# Design review: a minibinder against a PRC-barrel domain protein

The target is a PRC-barrel domain containing protein from Streptomycetaceae, and the sequence here may represent a single domain of it.

Target sequence: MDLTGFKVEASDGSIGKVDKHSDDVGAAYIVVDTGVWIFGKQVLLPVGVISSIDIAERKIYIGRTKDEIKGSPEFDKDKHAGDAGYHEQVSGYYADPRI

Starting binder, 69 residues: QKLSKKEKEDLKFLIEQLEKGKASKIFTIVMIDVLMRGFPEVKERAIKAAEAGNYEEVKRIAEEFLKQQ

A model of the two together, with the target as the first chain:
Amino acid sequence: MDLTGFKVEASDGSIGKVDKHSDDVGAAYIVVDTGVWIFGKQVLLPVGVISSIDIAERKIYIGRTKDEIKGSPEFDKDKHAGDAGYHEQVSGYYADPRI
Amino acid sequence: QKLSKKEKEDLKFLIEQLEKGKASKIFTIVMIDVLMRGFPEVKERAIKAAEAGNYEEVKRIAEEFLKQQ
Repeated sequence: MDLTGFKVEASDGSIGKVDKHSDDVGAAYIVVDTGVWIFGKQVLLPVGVISSIDIAERKIYIGRTKDEIKGSPEFDKDKHAGDAGYHEQVSGYYADPRI
Repeated sequence: QKLSKKEKEDLKFLIEQLEKGKASKIFTIVMIDVLMRGFPEVKERAIKAAEAGNYEEVKRIAEEFLKQQ
């Protein structure tokens, strides 16, 4: 089973689909292709923000709002995929769920 | 403190995928994180094994966890 193409749902709406390169970023993150939501952009999400998974419907639910995800450190696949400094920045951004 | 019927089915699916060598690393880690969220000690053991690529250990932990449900 691979997660590529699973639909990703924030608490307040759809944000896109799991990108085929999620295994390339390293353990504990998924890459989401945002499609038209943030046109031409991808976002990196730590696994810990996932609230649930529906395998039969191929959906992943995120316990965060679209606005919070949109405000995360901008992801550039070509620069950040293997960048430990960027990964720490993303993890730090999501570490305080009350902001 | 017990898994739902659906969560047990998902845990069985994870075990099957690990047994067949069809579980990607990210799929394995997501399933562990979601299914073992209420059980921090077993979750930590399974995540460490998955991060190390020790999928036979992940399978053993998941099978033991299922047996307790």

The target site is largely hydrophobic, built from M1, L3, A27, I30, V47, I50, I53 and I55, with S22, D23 and D54 among its polar residues. The binder lays its second helix across this surface, supported by its first helix and by loop residues that hydrogen-bond to the target backbone.

All structures and binding effects described here come from computational prediction, not from laboratory measurement. Each candidate is made from the incumbent, the best design so far, and compared with it. Residues belong to the binder unless marked as the target's.

## 1. F13Y, F27Y, E51Q

It seems that F13Y, F27Y and E51Q, placed in the starting design, are inconsequential for predicted binding. Both tyrosines keep the phenylalanines' partners: target M1 and I55 for position 13, and target M1 and L3 for position 27. Position 51 only grazes the target either way. Although I26 loses target L3 and M31 loses target I55, the retained rings may explain the tolerance. The starting design remains the incumbent.

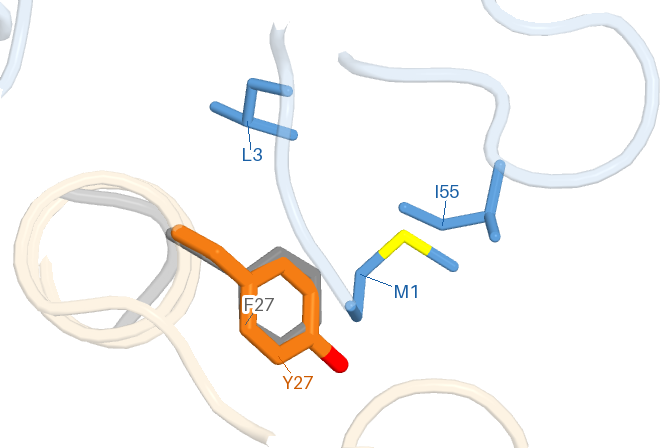
F27Y is shown with the old side chain in gray, the new one in orange, and target M1, L3 and I55 in blue. Each close-up shows one of several predicted models, with close polar atoms joined by dashes; the text goes by what most predictions agree on, which may be fewer bonds.

## 2. F13Y, I26V, M31F

With the incumbent as the baseline, F13Y, I26V and M31F lower predicted affinity. Y13 and F31 preserve their positions' contacts. In the second helix, however, the shorter V26 no longer reaches target L3 and I30, resting against target S22 and D23. Lost hydrophobic burial is a plausible cause, though R37 also loses its hydrogen bond to target S51.

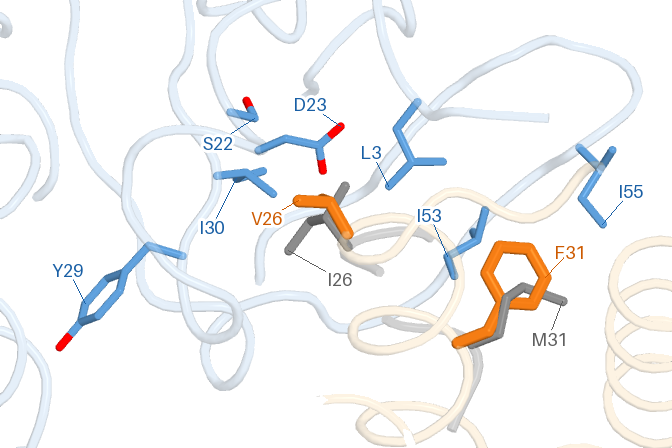
I26V and M31F are shown with target L3, S22, D23, I30, I53 and I55.

## 3. F13W, I26A, I29A

In the F13W, I26A, I29A variant, modelled recognition of the target is poorer. A26 gives up target L3 and I30, while both A29 and V30 lose target V47. Despite its size, W13 only skims target M1 and I55. New hydrogen bonds from S24 and K25 apparently cannot make up for the thinner nonpolar interface.

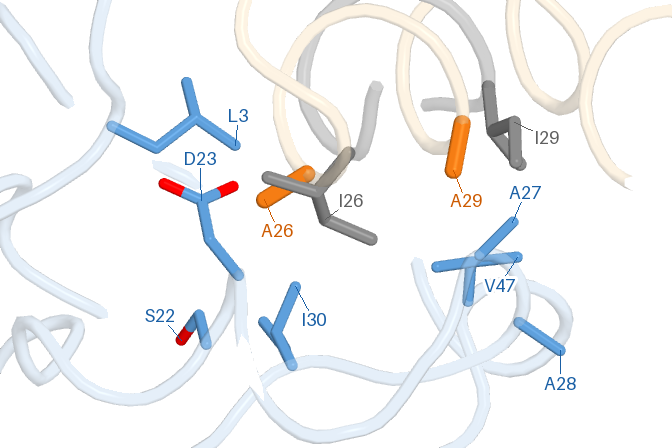
I26A and I29A appear beside target L3, S22, A27, I30 and V47.

## 4. I26L, V30A, K67R

Together, I26L, V30A and K67R seem to enhance predicted affinity. L26 retains target L3 and I30 and the backbone hydrogen bond to target D23, and now also meets target S22. A30 only brushes the patch that valine covered, but V34, a turn further along, gains target I50 and I53. R67 has no lasting contact.

A smaller residue at position 30 may let the helix settle differently, although no substitution can be credited alone. All three carry forward in the new incumbent.

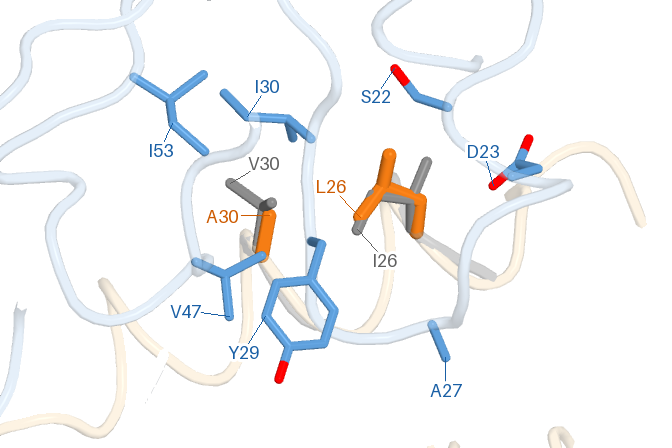
I26L and V30A are shown with target S22, D23, I30, V47 and I53.

## 5. F13I, K22E, F27Y

With F13I, K22E and F27Y, predicted binding goes down. I13 fails to hold target M1 and I55, and M31 also loses target I55. E22 keeps the backbone pairing with target M1, and Y27 keeps its predecessor's partners. Since F27Y is tolerated in candidate 1, removal of the ring at position 13 is the likelier cause, though the charge reversal at 22 could contribute.

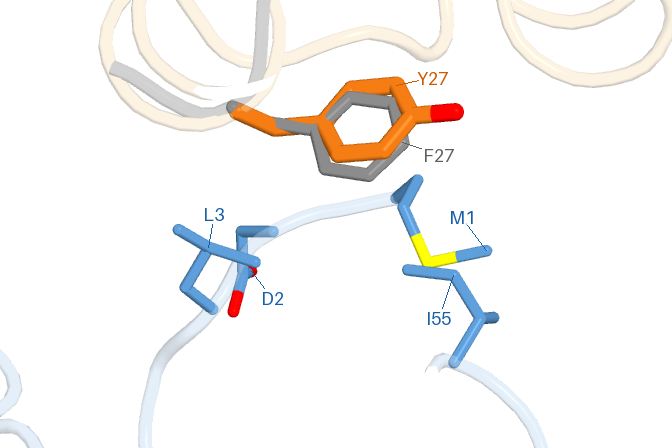
F27Y appears with target M1, D2, L3 and I55.

## 6. F13V, S24L, R37V

With F13V, S24L and R37V, the design is predicted to rank far below the incumbent as a binder. V13 retains target I55 but loses target M1. In the loop after the second helix, valine cannot replace arginine's hydrogen bond to the backbone of target I50. L24 preserves serine's contacts, yet nearby L26 loses its bond to target D23. The cost is probably spread across the site.

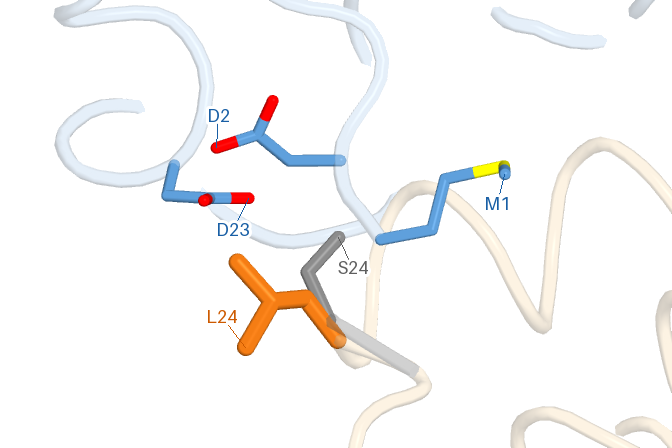
S24L is shown beside target M1, D2 and D23.

## 7. L26R, F27L, I29M

Placed in the incumbent, L26R, F27L and I29M appear strongly unfavorable to computed binding. R26 gains a salt bridge with target D23 and a hydrogen bond to target S22, but loses target L3. L27 still meets target M1 and L3, while M29 scarcely reaches target A27. Stripping water from a charged group beside target I30 may cost more than the new polar contacts return.

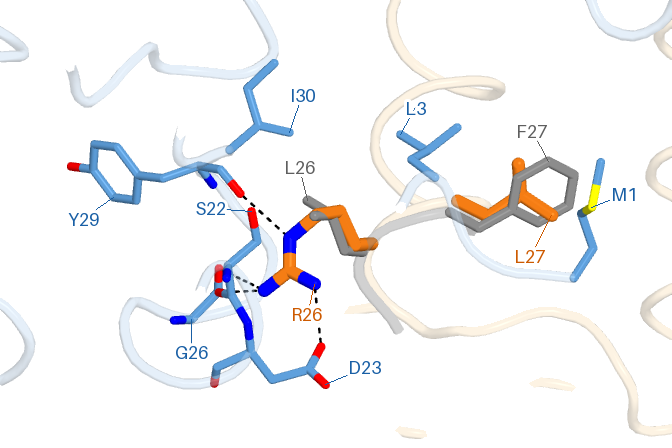
L26R and F27L are drawn with target M1, L3, S22, D23 and I30.

## 8. F13I, L26V, V34A

Relative to the incumbent, F13I, L26V and V34A sharply lower expected affinity. Each shrinks a hydrophobic side chain: position 13 loses target M1, position 34 loses target I50, and position 26 trades target L3, S22 and I30 for target D23 and A27. As in candidate 2, valine seems too short at 26. A new salt bridge from K6 to target D54 does not rescue the design.

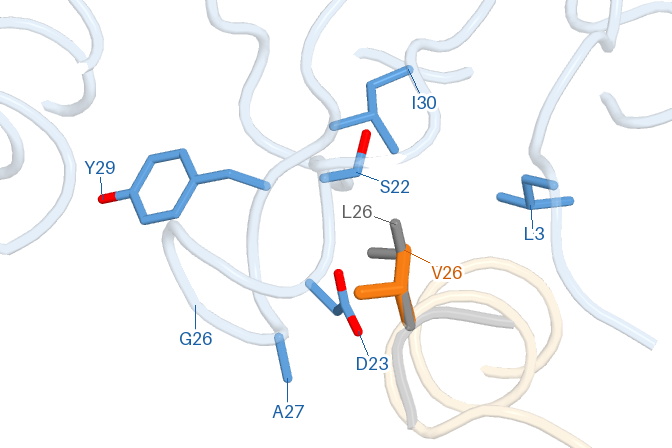
L26V appears with target L3, S22, D23, A27 and I30.

## 9. S24G, L26Y, F27L

In the S24G, L26Y, F27L variant, predicted recognition is much poorer. Y26 reaches more of the target than leucine does and hydrogen-bonds to the backbone of target L3 and T4. L27 keeps the same partners, while G24 loses the backbone pairing with target M1 and contact with target D2. Glycine may loosen the loop, or tyrosine may crowd the site. The contacts alone do not explain so large a drop.

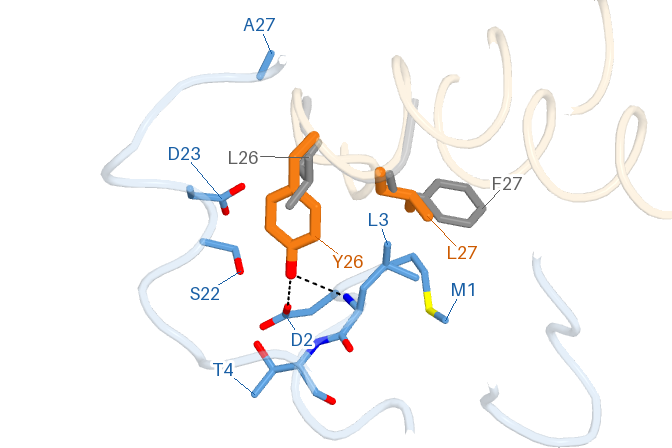
L26Y and F27L are shown with target M1, L3, T4, S22 and D23.

## 10. K6F, A23L, R37L

K6F, A23L and R37L seem to diminish modelled affinity greatly. F6 finds no stable partner, and L37 cannot donate arginine's hydrogen bond to target I50. L23 now leans against target M1, while Q17 loses its hold on that residue, suggesting that the larger side chain disturbs the target's N-terminus. The L26 backbone bond to target D23 also disappears.

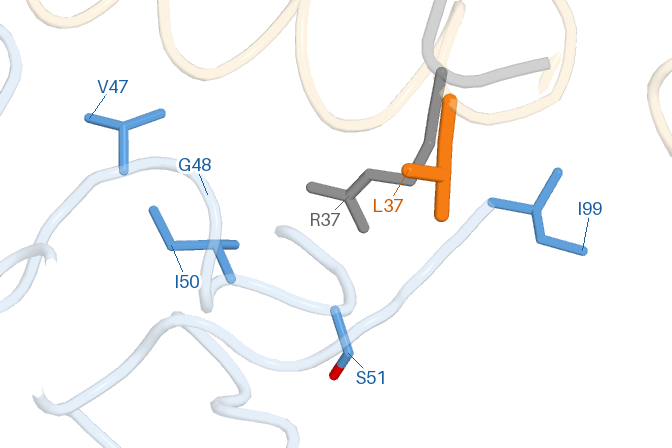
R37L is drawn near target V47, G48, I50 and S51.

## 11. F13W, A30V, R37T

With F13W, A30V and R37T, computed binding falls steeply. W13 keeps target M1 and I55, and the restored V30 again covers target L3, V47 and I50. However, T37 loses the bond to target I50, Q17 releases target M1, and S24 leaves target D2. Threonine is polar but probably too short to stand in for arginine, and the extra nonpolar contact does not appear to compensate.

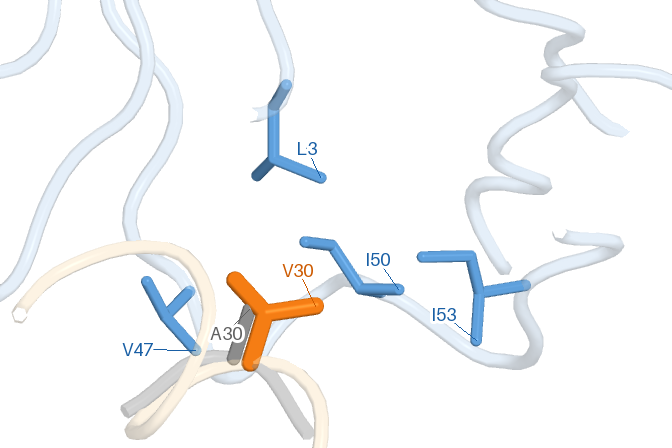
A30V appears with target L3, V47, I50 and I53.

## 12. S24I, A30W, D33A

With S24I, A30W and D33A, the binder is expected to rank far below the incumbent. W30 spreads over target V47, I50, S52 and I53 and bonds to the backbone of target I50. Meanwhile, A33 loses target V47, I24 loses the pairing with target M1, and L26 loses target S22 and D23. The bulky indole may prop the helix away from its other contacts.

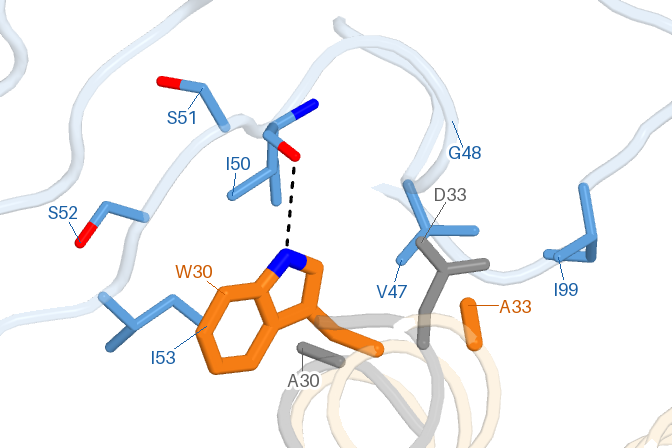
A30W and D33A are shown with target V47, I50, S52 and I53.

## 13. K6W, D10T, L26H

It seems that K6W, D10T and L26H are highly unfavorable to predicted binding. The first helix gains contact, with W6 against target S52 and I53 and T10 against target I55. H26 hydrogen-bonds to target D23 and Y29 but leaves target L3 and I30. As with arginine, polar bonds at this position look like a poor exchange for leucine's hydrophobic fit.

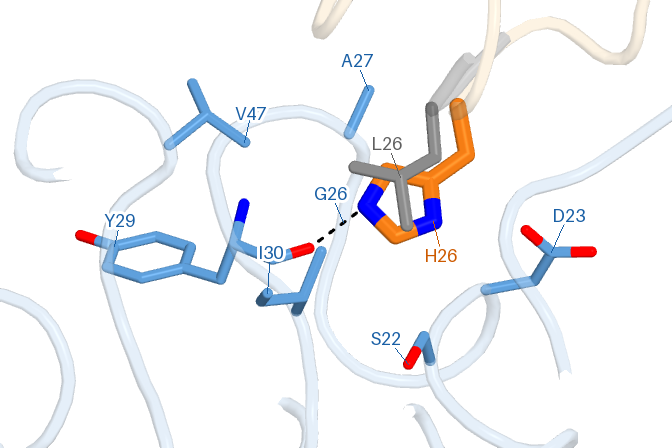
L26H is drawn with target S22, D23, A27, Y29 and I30.

## 14. D10M, S24R, L26W

Against the incumbent baseline, D10M, S24R and L26W greatly lower computed affinity. No reliable binding arrangement emerges, so new contacts cannot be assigned. In the incumbent, S24 pairs with target M1 and L26 fits against target L3, S22 and I30. Enlarging both might overcrowd that region, but this is conjecture.

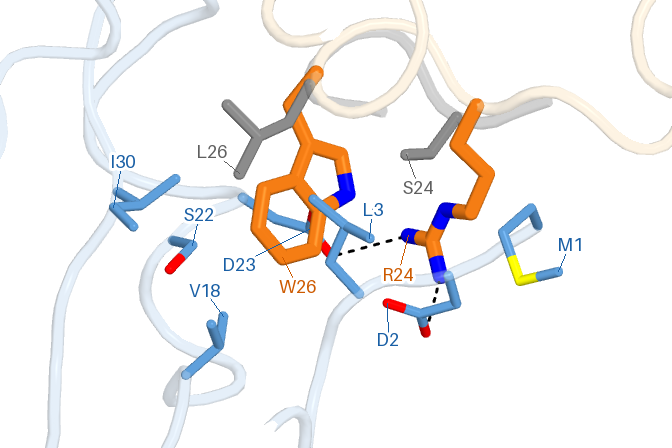
L26W and S24R appear with target M1, D2, L3, S22, D23 and I30.

## 15. Q1S, D10N, F65V

In the Q1S, D10N, F65V variant, predicted recognition of the target is better. Where D10 only grazes target I53 and I55, N10 hydrogen-bonds to the backbone of target I53. Asparagine's amide can donate to a carbonyl, which charged aspartate cannot. F27 also gains target I55, while L26 loses target L3.

Positions 1 and 65 have no steady target contact before or after, making D10N the likeliest contributor, though it is not isolated. All three carry forward in the new incumbent.

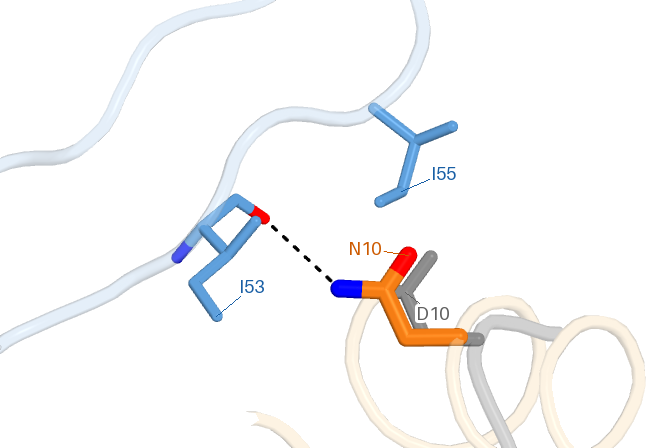
D10N is shown beside target I53 and I55.

## 16. L26F, A30F, R37V

L26F, A30F and R37V seem to diminish predicted affinity severely. F26 leaves target I30, which F30 now contacts along with target L3, V47, I50 and I53. The binder shifts, S24 loses target M1 and D2, and V37 cannot maintain the bond to target I50. The two rings probably demand more room than the original arrangement offers. The incumbent stands.

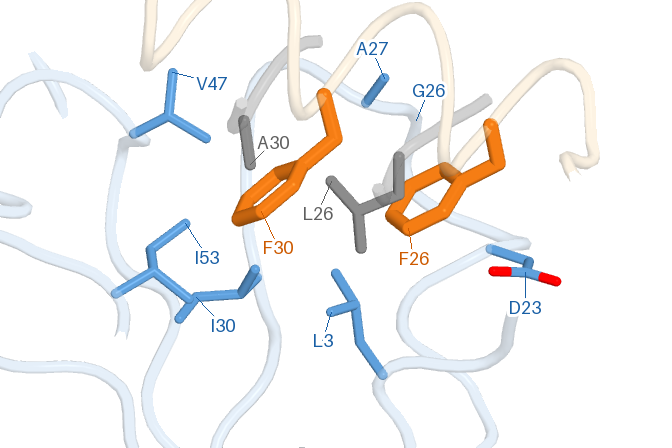
L26F and A30F are drawn with target L3, D23, A27, I30, V47 and I53.

## The resulting design and what the target favors

The best design overall is candidate 15, carrying Q1S, D10N, I26L, V30A, F65V and K67R. It is predicted to bind better than the starting design, with a confidently modelled interface.

Final sequence: SKLSKKEKENLKFLIEQLEKGKASKLFTIAMIDVLMRGFPEVKERAIKAAEAGNYEEVKRIAEEVLRQQ

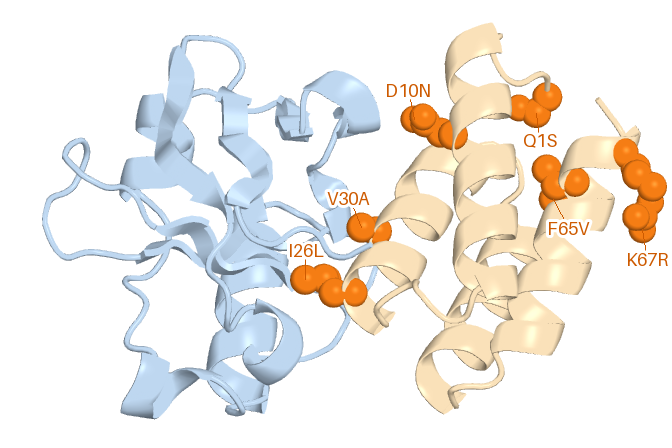
The whole final complex shows the target in pale blue and the binder in pale orange, with side chains that differ from the start as orange spheres.

The predictions favor a hydrophobic second helix with carefully sized side chains: leucine at 26 against target S22 and I30, an aromatic ring at 27 over target M1, L3 and I55, and alanine at 30. I29 meets target A27, D33 meets target V47, and M31 and V34 between them cover target I50, I53 and I55. On the first helix, phenylalanine at 13 bridges target M1 and I55, with tyrosine apparently tolerated.

Around this core, the predictions favor hydrogen bonds to the target backbone: N10 to target I53, R37 to target I50, and Q17 and the main chain of K22 and S24 to target M1. K6 adds a salt bridge to target D54.

Because substitutions are tested in groups, each positional preference is an inference. The predictions argue against smaller, polar or aromatic residues at 26, bulky rings at 30, branched aliphatic residues at 13, and replacing S24 or R37. They generally favor keeping the existing backbone hydrogen bonds over adding contacts through a larger side chain.